# Reshaping an antibody interface against a sulfur relay protein

The target was the TusE/DsrC/DsvC family sulfur relay protein from Desulforegula conservatrix.

Target sequence: MATNVDFQGKTFVVDEDGFLEDFNTYTAEWVDYCKKEEGIETLSDEHWQVINVLQDYYKKNGIAPMVRVLSKLTGFKLKHIYELFPSGPGKGACKMAGLPKPTGCV

Starting antibody Fv, numbered sequentially along each chain: VH: EVQLVESGGGLVQPGGSLRLSCAASGFKLILYDMNWVRQAPGKGLEWVANIQSLFGDVYYVDSVRGRFTISRDNAKNSLYLQMNSLRAEDTAVYYCAREALGPRVDYDNQFDYWGQGTLVTVSS VL: DIQMTQSPSTLSASVGDRVTITCRASQSINNYLAWYQQKPRKAPKLLIYKASSLESGVPSRFSGSGSGTEFTLTISSLQPDDFATYYCQQTLSIPTTFGGGTKVEIK

Structure prediction before any mutation:
Amino acid sequence: MATNVDFQGKTFVVDEDGFLEDFNTYTAEWVDYCKKEEGIETLSDEHWQVINVLQDYYKKNGIAPMVRVLSKLTGFKLKHIYELFPSGPGKGACKMAGLPKPTGCV
Amino acid sequence: EVQLVESGGGLVQPGGSLRLSCAASGFKLILYDMNWVRQAPGKGLEWVANIQSLFGDVYYVDSVRGRFTISRDNAKNSLYLQMNSLRAEDTAVYYCAREALGPRVDYDNQFDYWGQGTLVTVSS
Amino acid sequence: DIQMTQSPSTLSASVGDRVTITCRASQSINNYLAWYQQKPRKAPKLLIYKASSLESGVPSRFSGSGSGTEFTLTISSLQPDDFATYYCQQTLSIPTTFGGGTKVEIK
């Protein structure tokens, strides 16, 4: 089920839904790949605030936060998270953050 | 507008204590890695301490470990540096610095906003 | 810890000159290098990040290059406002470390 994605000289191992198989393989090039897939030319500070909160929470707890928790930690309403990440908190934000396929973000 | 304003510097004797404050405005301090950087008179820059966003893990340069404590108060949107057992070599201008956001893989990001600095003089 | 060595420590140049400042790391830091400008009694100002990316609002006469252990900051045509001390910083690992600085004096 795992497949490879090649982007800018880097190879990423992803699951069947395109999520990074191992968070420890996350790099800056992974973000560049994901933002291109989302159609986002430049990530704003608000994009990075969401990504960083997701990564910090995952490193601490071993799972992604539920959407309600993500909203509280960032201070962003769910609607605003969808404005930032058109594919939503799971397929958009969690994927771009290099997290494995979440059960709580979706 | 992002602003960082340090305060609490002054003259203190060796072995004394001092608490520096950094008031942040224009951003939520808890969402950023925050740093103290110092510069001895006529010398270069030395990183001192870091507190990470959200869960607040802390890191120190070896020369201050066990003597200095970095902390924050999210309600006041303020960063602090408690300095104990001060030595002459701690004499410096102390800057509060915000770490820029970006991919947080195996490294810290650069410092995009700095305060004006507050002078600490440790002298008999 | 990663040591950063800057050269020269002081340089004198005239308005309009091309100025180059060098920074060397004691081990490879890939492109995790920032450049700062500091004027007397002022805080440092970020100029360049990731070795070659220009910070917003920084004049285009500033550029950075290099990777691995050798890095340069270039001012293509020195202006009076560029009289300052310049520092490199490795951003790869804690403790993050700075070079010793390069003072640029207008001739």

Every structure and binding outcome described here came from computation rather than experiment.

## The heavy-chain loops

The first design changed heavy-chain lysine 28 to arginine and aspartate 33 to glycine, both in CDR-H1. Lys28 had only grazed target Thr74 and Gly75, and Asp33 had no stable contact. Relative to the starting antibody, the pair seemed to favor complex formation in the model, and this became the running best.

Arg28 hydrogen-bonded to the backbone of target Leu73 and Thr74. Arginine's broad guanidinium group suits backbone carbonyls, which may explain the gain, although the two substitutions were not tested separately. Gly33 made no lasting contact.

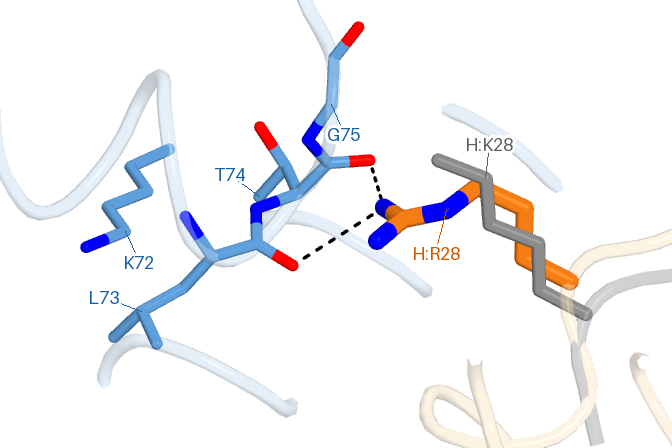
Heavy-chain lysine 28 to arginine near target Leu73, Thr74 and Gly75, with the old side chain in gray, the new one in orange and target residues in blue. Each close-up shows one of several predicted models, with close polar atoms joined by dashes; only those that persist from model to model count as bonds in the text.

The next design changed heavy-chain leucine 54 to tyrosine in CDR-H2, plus leucine 101 to isoleucine, arginine 104 to serine and aspartate 106 to asparagine in CDR-H3. Leu54 had rested against target Val53, Asp56 and Leu73, and Leu101 against target Asp45 and Trp48. Arg104 had touched target Asn52 and formed a salt bridge with target Asp56, while Asp106 had brushed target Ala28.

The combination appeared to impair predicted binding severely. The model could not place this antibody reliably, so no new contacts could explain the drop.

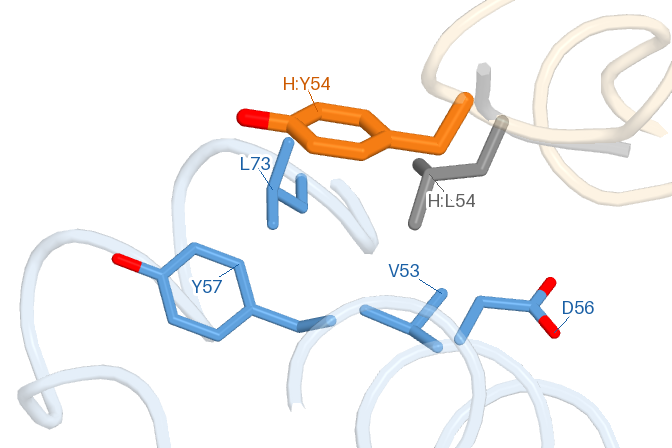
Heavy-chain leucine 54 to tyrosine beside target Val53, Asp56, Tyr57 and Leu73.

Back in CDR-H1, a design changed heavy-chain glycine 33 to proline, at a position with no stable target contact. With this substitution, predicted binding improved, and it was carried forward.

Pro33 did not engage the target either, but CDR-H3 contacts shifted. Heavy-chain Leu101 traded target Asp45 for Gln49 and Asn52, and heavy-chain Pro103 reached target Tyr26. Proline restricts a backbone that glycine leaves flexible, so it may have helped position the neighboring loop.

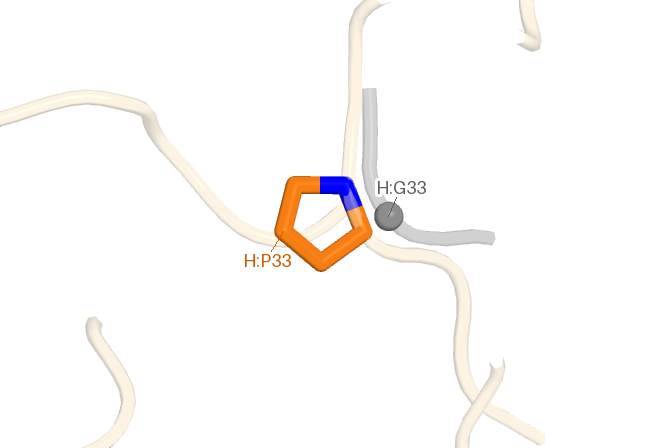
Heavy-chain glycine 33 to proline, with no target residue close enough to draw.

## Around target Trp48 and Gln49

Heavy-chain leucine 31 to methionine was then paired with heavy-chain leucine 101 to glutamate. Leu31 had leaned on target Gln49, and Leu101 on target Trp48, Gln49 and Asn52. Relative to the running best, the pair was predicted to strongly disfavor complex formation.

No trustworthy bound arrangement emerged. A carboxylate would plausibly be a poor replacement for leucine against a tryptophan ring, but the methionine may also have contributed.

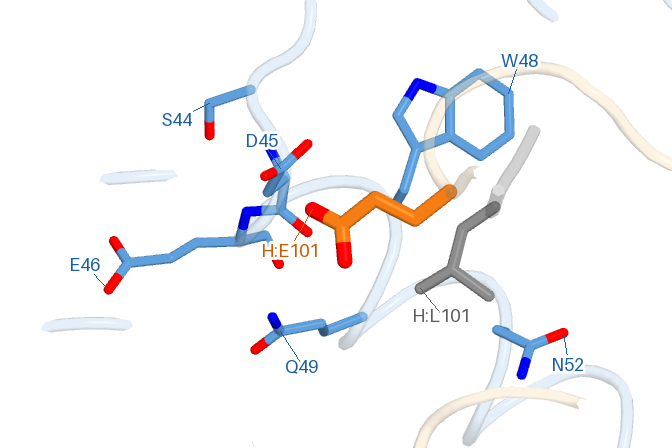
Heavy-chain leucine 101 to glutamate, overlaid on the earlier design's pose near target Asp45, Trp48, Gln49 and Asn52.

Another design changed only heavy-chain leucine 101 to glycine, at the same patch of target Trp48, Gln49 and Asn52. This appeared to impair modelled binding greatly, and the antibody's placement was again uncertain. Glycine has no side chain, so the likely costs were lost nonpolar packing and a looser loop.

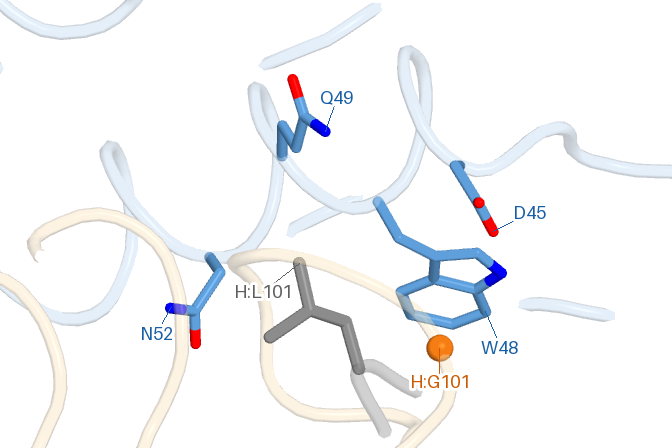
Heavy-chain leucine 101 to glycine, overlaid on the earlier design's pose near target Asp45, Trp48, Gln49 and Asn52.

Heavy-chain leucine 101 to isoleucine then presented those same target residues with a differently branched side chain. With isoleucine, predicted binding weakened, though less drastically than with glycine.

Ile101 kept target Trp48 and Gln49 but missed Asn52. Heavy-chain Leu54 also lost target Asp56, and heavy-chain Pro103 lost target Tyr26. Because the two isomers are similarly hydrophobic, shape probably mattered here too. Leu101 stayed.

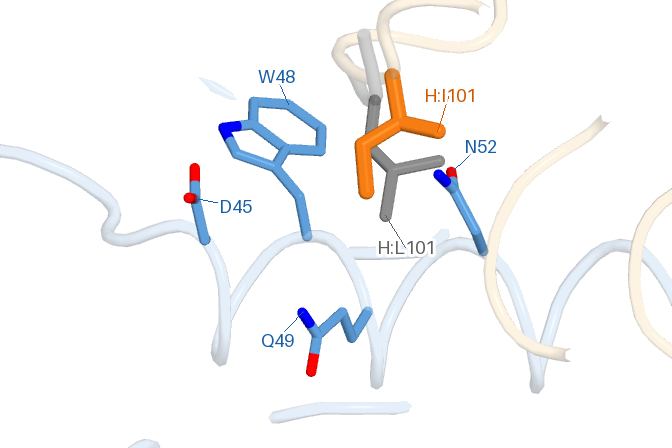
Heavy-chain leucine 101 to isoleucine beside target Asp45, Trp48, Gln49 and Asn52.

## Along the target helix and behind the contact surface

A design spanning both chains combined heavy-chain arginine 104 to proline and aspartate 112 to glutamate with light-chain serine 53 to threonine in CDR-L2 and proline 95 to tyrosine in CDR-L3. Only Arg104 had engaged the target, through a hydrogen bond to its Asn52 and a salt bridge to its Asp56. Relative to the running best, the set seemed to disfavor complex formation in the model.

None of the new residues made a stable contact. Proline cannot supply arginine's charge or hydrogen-bond donors, a plausible cause that this design did not isolate.

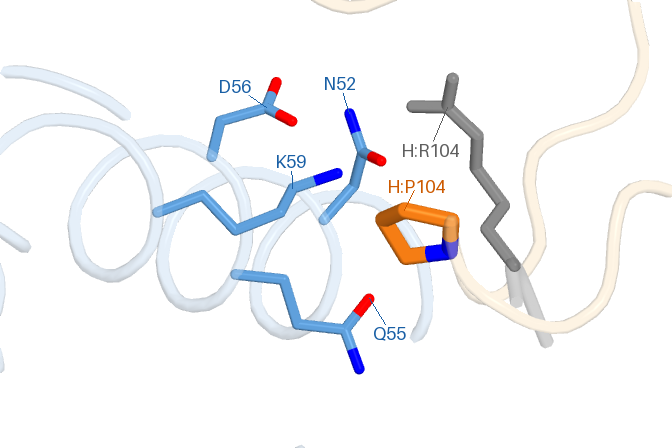
Heavy-chain arginine 104 to proline near target Asn52, Gln55, Asp56 and Lys59.

Next came heavy-chain leucine 31 to phenylalanine, where the leucine had touched target Gln49. The substitution appeared to impair predicted binding sharply and was dropped.

Phe31 reached target Gln49, Val53, Leu73 and Thr74, and heavy-chain Tyr32 gained a hydrogen bond to target Asp45. However, target Leu73 lost its backbone hydrogen bond with heavy-chain Arg28 and its packing with heavy-chain Leu54, while heavy-chain Leu101 lost target Asn52. The larger ring may have made its contacts at its neighbors' expense.

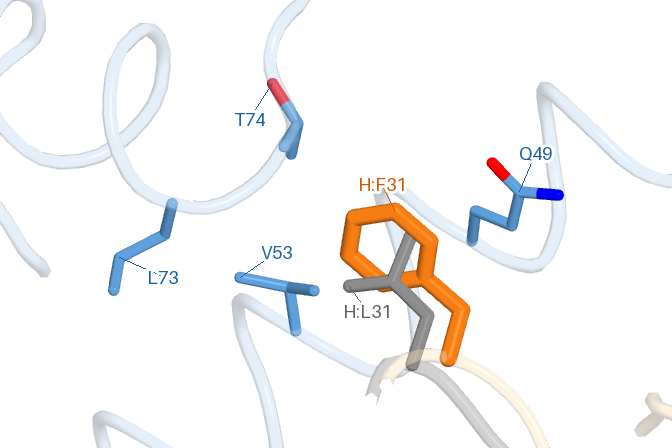
Heavy-chain leucine 31 to phenylalanine among target Gln49, Val53, Leu73 and Thr74.

At the base of CDR-H3, heavy-chain glutamate 99 to threonine altered a residue with no lasting target contact. With threonine, computed binding improved, giving a new running best.

Thr99 made no stable contact either, and heavy-chain Pro103 lost its packing against target Tyr26, so the contacts did not explain the gain. One possibility is that removing a negative charge suited a target surface carrying Asp45 and Asp56.

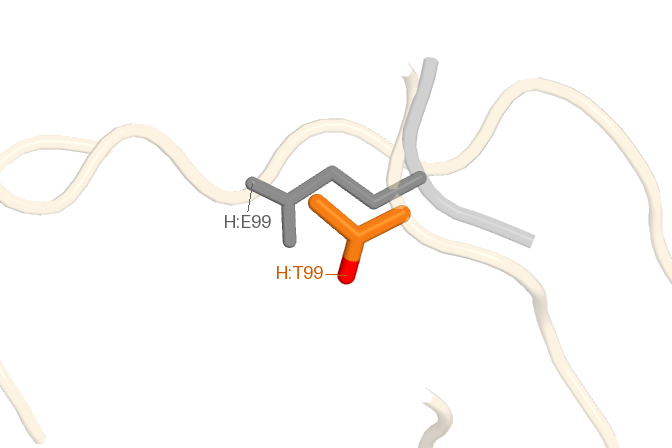
Heavy-chain glutamate 99 to threonine, with no target residue near enough to show.

The following design combined heavy-chain serine 53 to alanine, tyrosine 107 to lysine and glutamine 110 to arginine with light-chain serine 53 to threonine. Heavy-chain Ser53, in CDR-H2, had hydrogen-bonded to target Asn52 and Asp56, while the others had no stable contacts. Relative to the running best, the set was predicted to favor complex formation, and all four were kept.

Ala53 only skimmed target Asp56, and the other new residues made no lasting contact. Target Asn52 exchanged its contacts with heavy-chain Leu101 and Arg104 for a hydrogen bond to the backbone of heavy-chain Gly102. Target Tyr26 gained a hydrogen bond to the heavy-chain Pro103 backbone and packing from Arg104, while heavy-chain Leu54 lost target Asp56. A reseated CDR-H3 or its added positive charge may have helped, but no single substitution could take the credit.

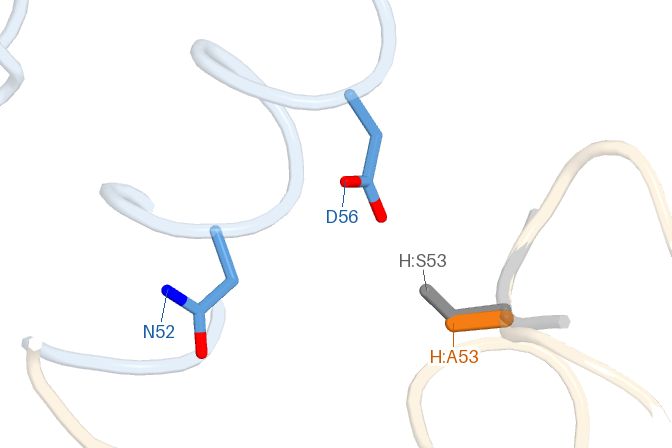
Heavy-chain serine 53 to alanine beside target Asn52 and Asp56.

## Packing across the site, from target Tyr26 to Thr74

Heavy-chain leucine 101 to phenylalanine came next, with the leucine now lying against target Trp48 and Gln49. The substitution appeared to impair modelled binding severely.

Phe101 retained only target Trp48. Although heavy-chain Leu54 regained target Asp56, heavy-chain Tyr32 lost its hold on target Gln49, and heavy-chain Pro103 lost its hydrogen bond to target Tyr26. The ring was probably too bulky for the surrounding loops to stay seated.

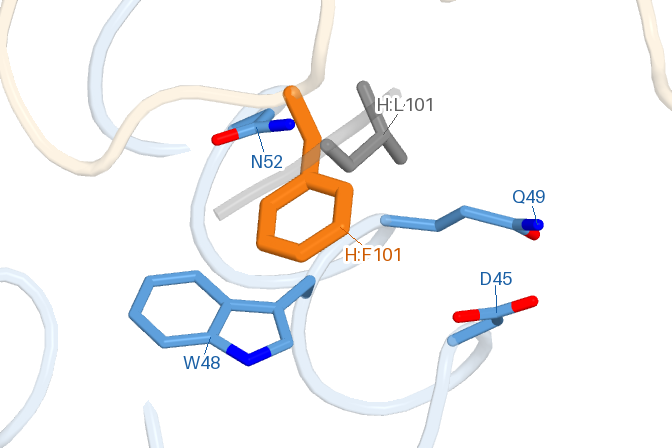
Heavy-chain leucine 101 to phenylalanine near target Asp45, Trp48, Gln49 and Asn52.

Another design changed heavy-chain leucine 54 to phenylalanine and arginine 104 to lysine. Leu54 had nestled against target Val53 and Leu73, and Arg104 against target Tyr26. With this pair, predicted binding weakened greatly.

Phe54 kept only target Val53, and Lys104 found no stable partner. Target Tyr26 picked up heavy-chain Val105 but lost its hydrogen bond to heavy-chain Pro103, and heavy-chain Tyr32 stopped packing against target Gln49. Preserving hydrophobicity and charge was apparently not enough, though either change in shape could have been responsible.

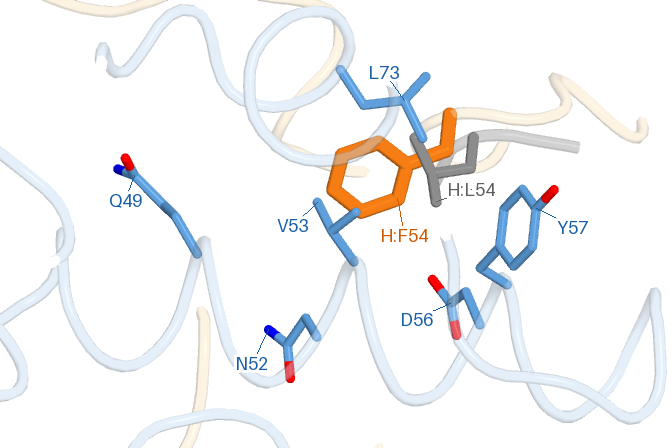
Heavy-chain leucine 54 to phenylalanine near target Val53, Asp56, Tyr57 and Leu73.

A broader design changed heavy-chain tyrosine 32 to phenylalanine, phenylalanine 55 to tyrosine, glycine 102 to leucine and proline 103 to leucine. Tyr32 had packed against and hydrogen-bonded to target Gln49, and Phe55 had covered target Asp56, Tyr57 and Lys60. The Gly102 and Pro103 backbones had bonded to target Asn52 and Tyr26 respectively, with Pro103 also touching target Ala28 and Trp48. Relative to the running best, the set seemed to strongly disfavor complex formation in the model.

Phe32 still touched target Gln49 but lacked the hydrogen-bonding hydroxyl, and Tyr55 kept only target Lys60. Leu102 merely brushed target Trp48 and Asn52. Leu103 kept the proline's contacts except target Ala28, and heavy-chain Arg104 left target Tyr26. Several losses may have added up.

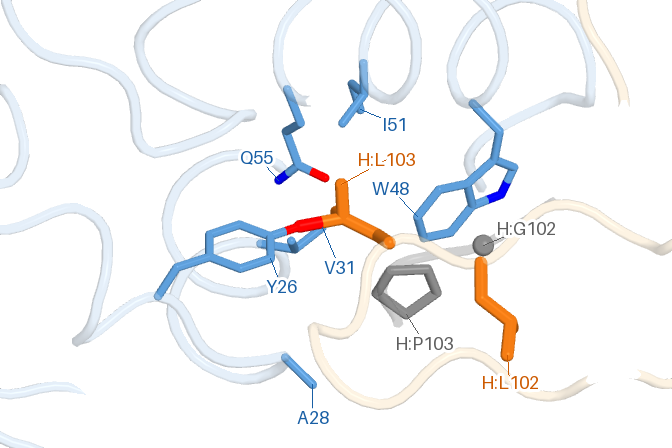
Heavy-chain glycine 102 to leucine and proline 103 to leucine near target Tyr26, Ala28, Val31 and Trp48.

Heavy-chain leucine 31 to phenylalanine then recurred, in a running best whose Leu31 touched target Gln49 and Thr74. This time it appeared to have essentially no effect on predicted binding, and leucine was retained.

Phe31 added target Val53, and heavy-chain Leu54 regained target Asp56. Heavy-chain Arg28 lost its bond to target Leu73, and heavy-chain Tyr32 its packing against target Gln49. Unlike before, Leu54 kept target Leu73, perhaps one reason the same substitution was now tolerated.

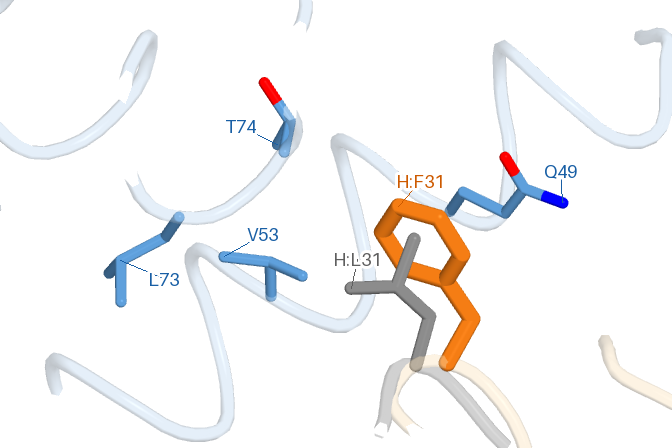
Heavy-chain leucine 31 to phenylalanine beside target Gln49, Val53, Leu73 and Thr74.

Heavy-chain tyrosine 32 to histidine was paired with heavy-chain proline 103 to phenylalanine. Tyr32 had engaged target Gln49, and Pro103 target Tyr26, Ala28 and Trp48. With these substitutions, computed binding weakened sharply.

His32 kept the hydrogen bond to target Gln49 but not the packing. Phe103 spread over target Tyr26, Thr27, Ala28 and Trp48 without the backbone hydrogen bond. Heavy-chain Arg28 and Leu101 gained packing against target Thr74 and Asn52 respectively, while heavy-chain Arg104 lost target Tyr26. The added packing may not have compensated for losing proline's rigidity or tyrosine's larger ring.

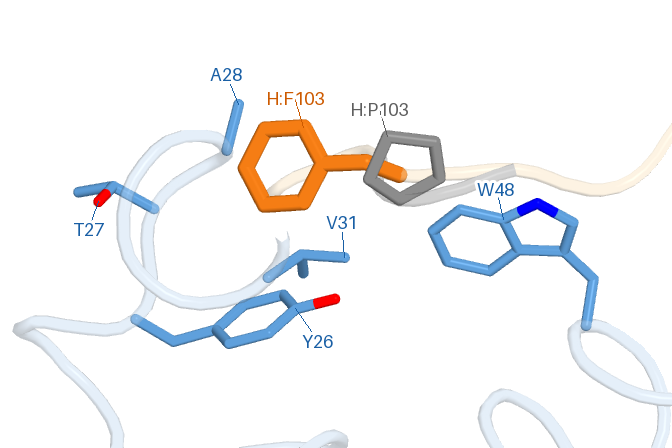
Heavy-chain proline 103 to phenylalanine near target Tyr26, Thr27, Ala28 and Trp48.

## What this target wants from a binder

The best design overall carried heavy-chain Arg28, Pro33, Ala53, Thr99, Lys107 and Arg110, plus light-chain Thr53. It was predicted to bind far better than the starting antibody, with a confidently modelled interface.

Final sequence: VH: EVQLVESGGGLVQPGGSLRLSCAASGFRLILYPMNWVRQAPGKGLEWVANIQALFGDVYYVDSVRGRFTISRDNAKNSLYLQMNSLRAEDTAVYYCARTALGPRVDKDNRFDYWGQGTLVTVSS VL: DIQMTQSPSTLSASVGDRVTITCRASQSINNYLAWYQQKPRKAPKLLIYKASTLESGVPSRFSGSGSGTEFTLTISSLQPDDFATYYCQQTLSIPTTFGGGTKVEIK

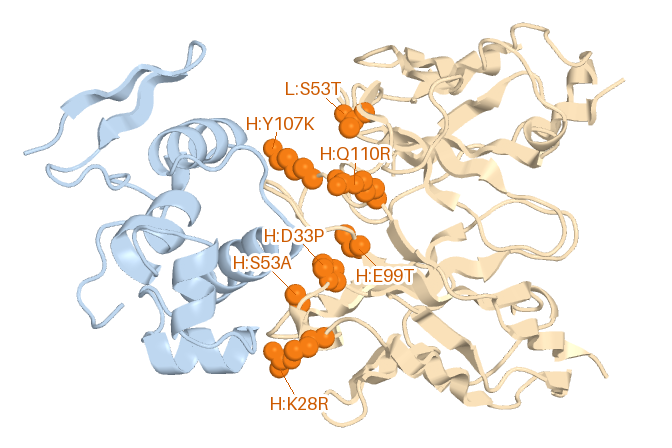
The final complex, with the target in pale blue, the antibody in pale orange and side chains that differ from the start as orange spheres.

The predictions favored an interface carried by the heavy chain. The clearest preference was for leucine at heavy-chain position 101, against target Trp48 and Gln49, where glycine, isoleucine and phenylalanine each fared worse. Beside it, heavy-chain Gly102 and Pro103 offered backbone hydrogen bonds to target Asn52 and Tyr26, and heavy-chain Arg104 lay against that tyrosine.

In the other heavy-chain loops, the favored design placed arginine at 28 by the backbone of target Leu73 and Thr74, and leucine at 31 and a hydrogen-bonding tyrosine at 32 by target Gln49. It had an aliphatic leucine at 54 against target Val53 and Leu73, and an aromatic phenylalanine at 55 over target Asp56, Tyr57 and Lys60.

The predictions argued against replacing heavy-chain Leu101. They also disfavored bulkier residues at heavy-chain 54, 102 and 103 and replacements for heavy-chain Tyr32 and Arg104, although those changes were only tested in combinations. Away from direct contact, they favored a rigid proline at heavy-chain 33 and a neutral threonine over glutamate at heavy-chain 99.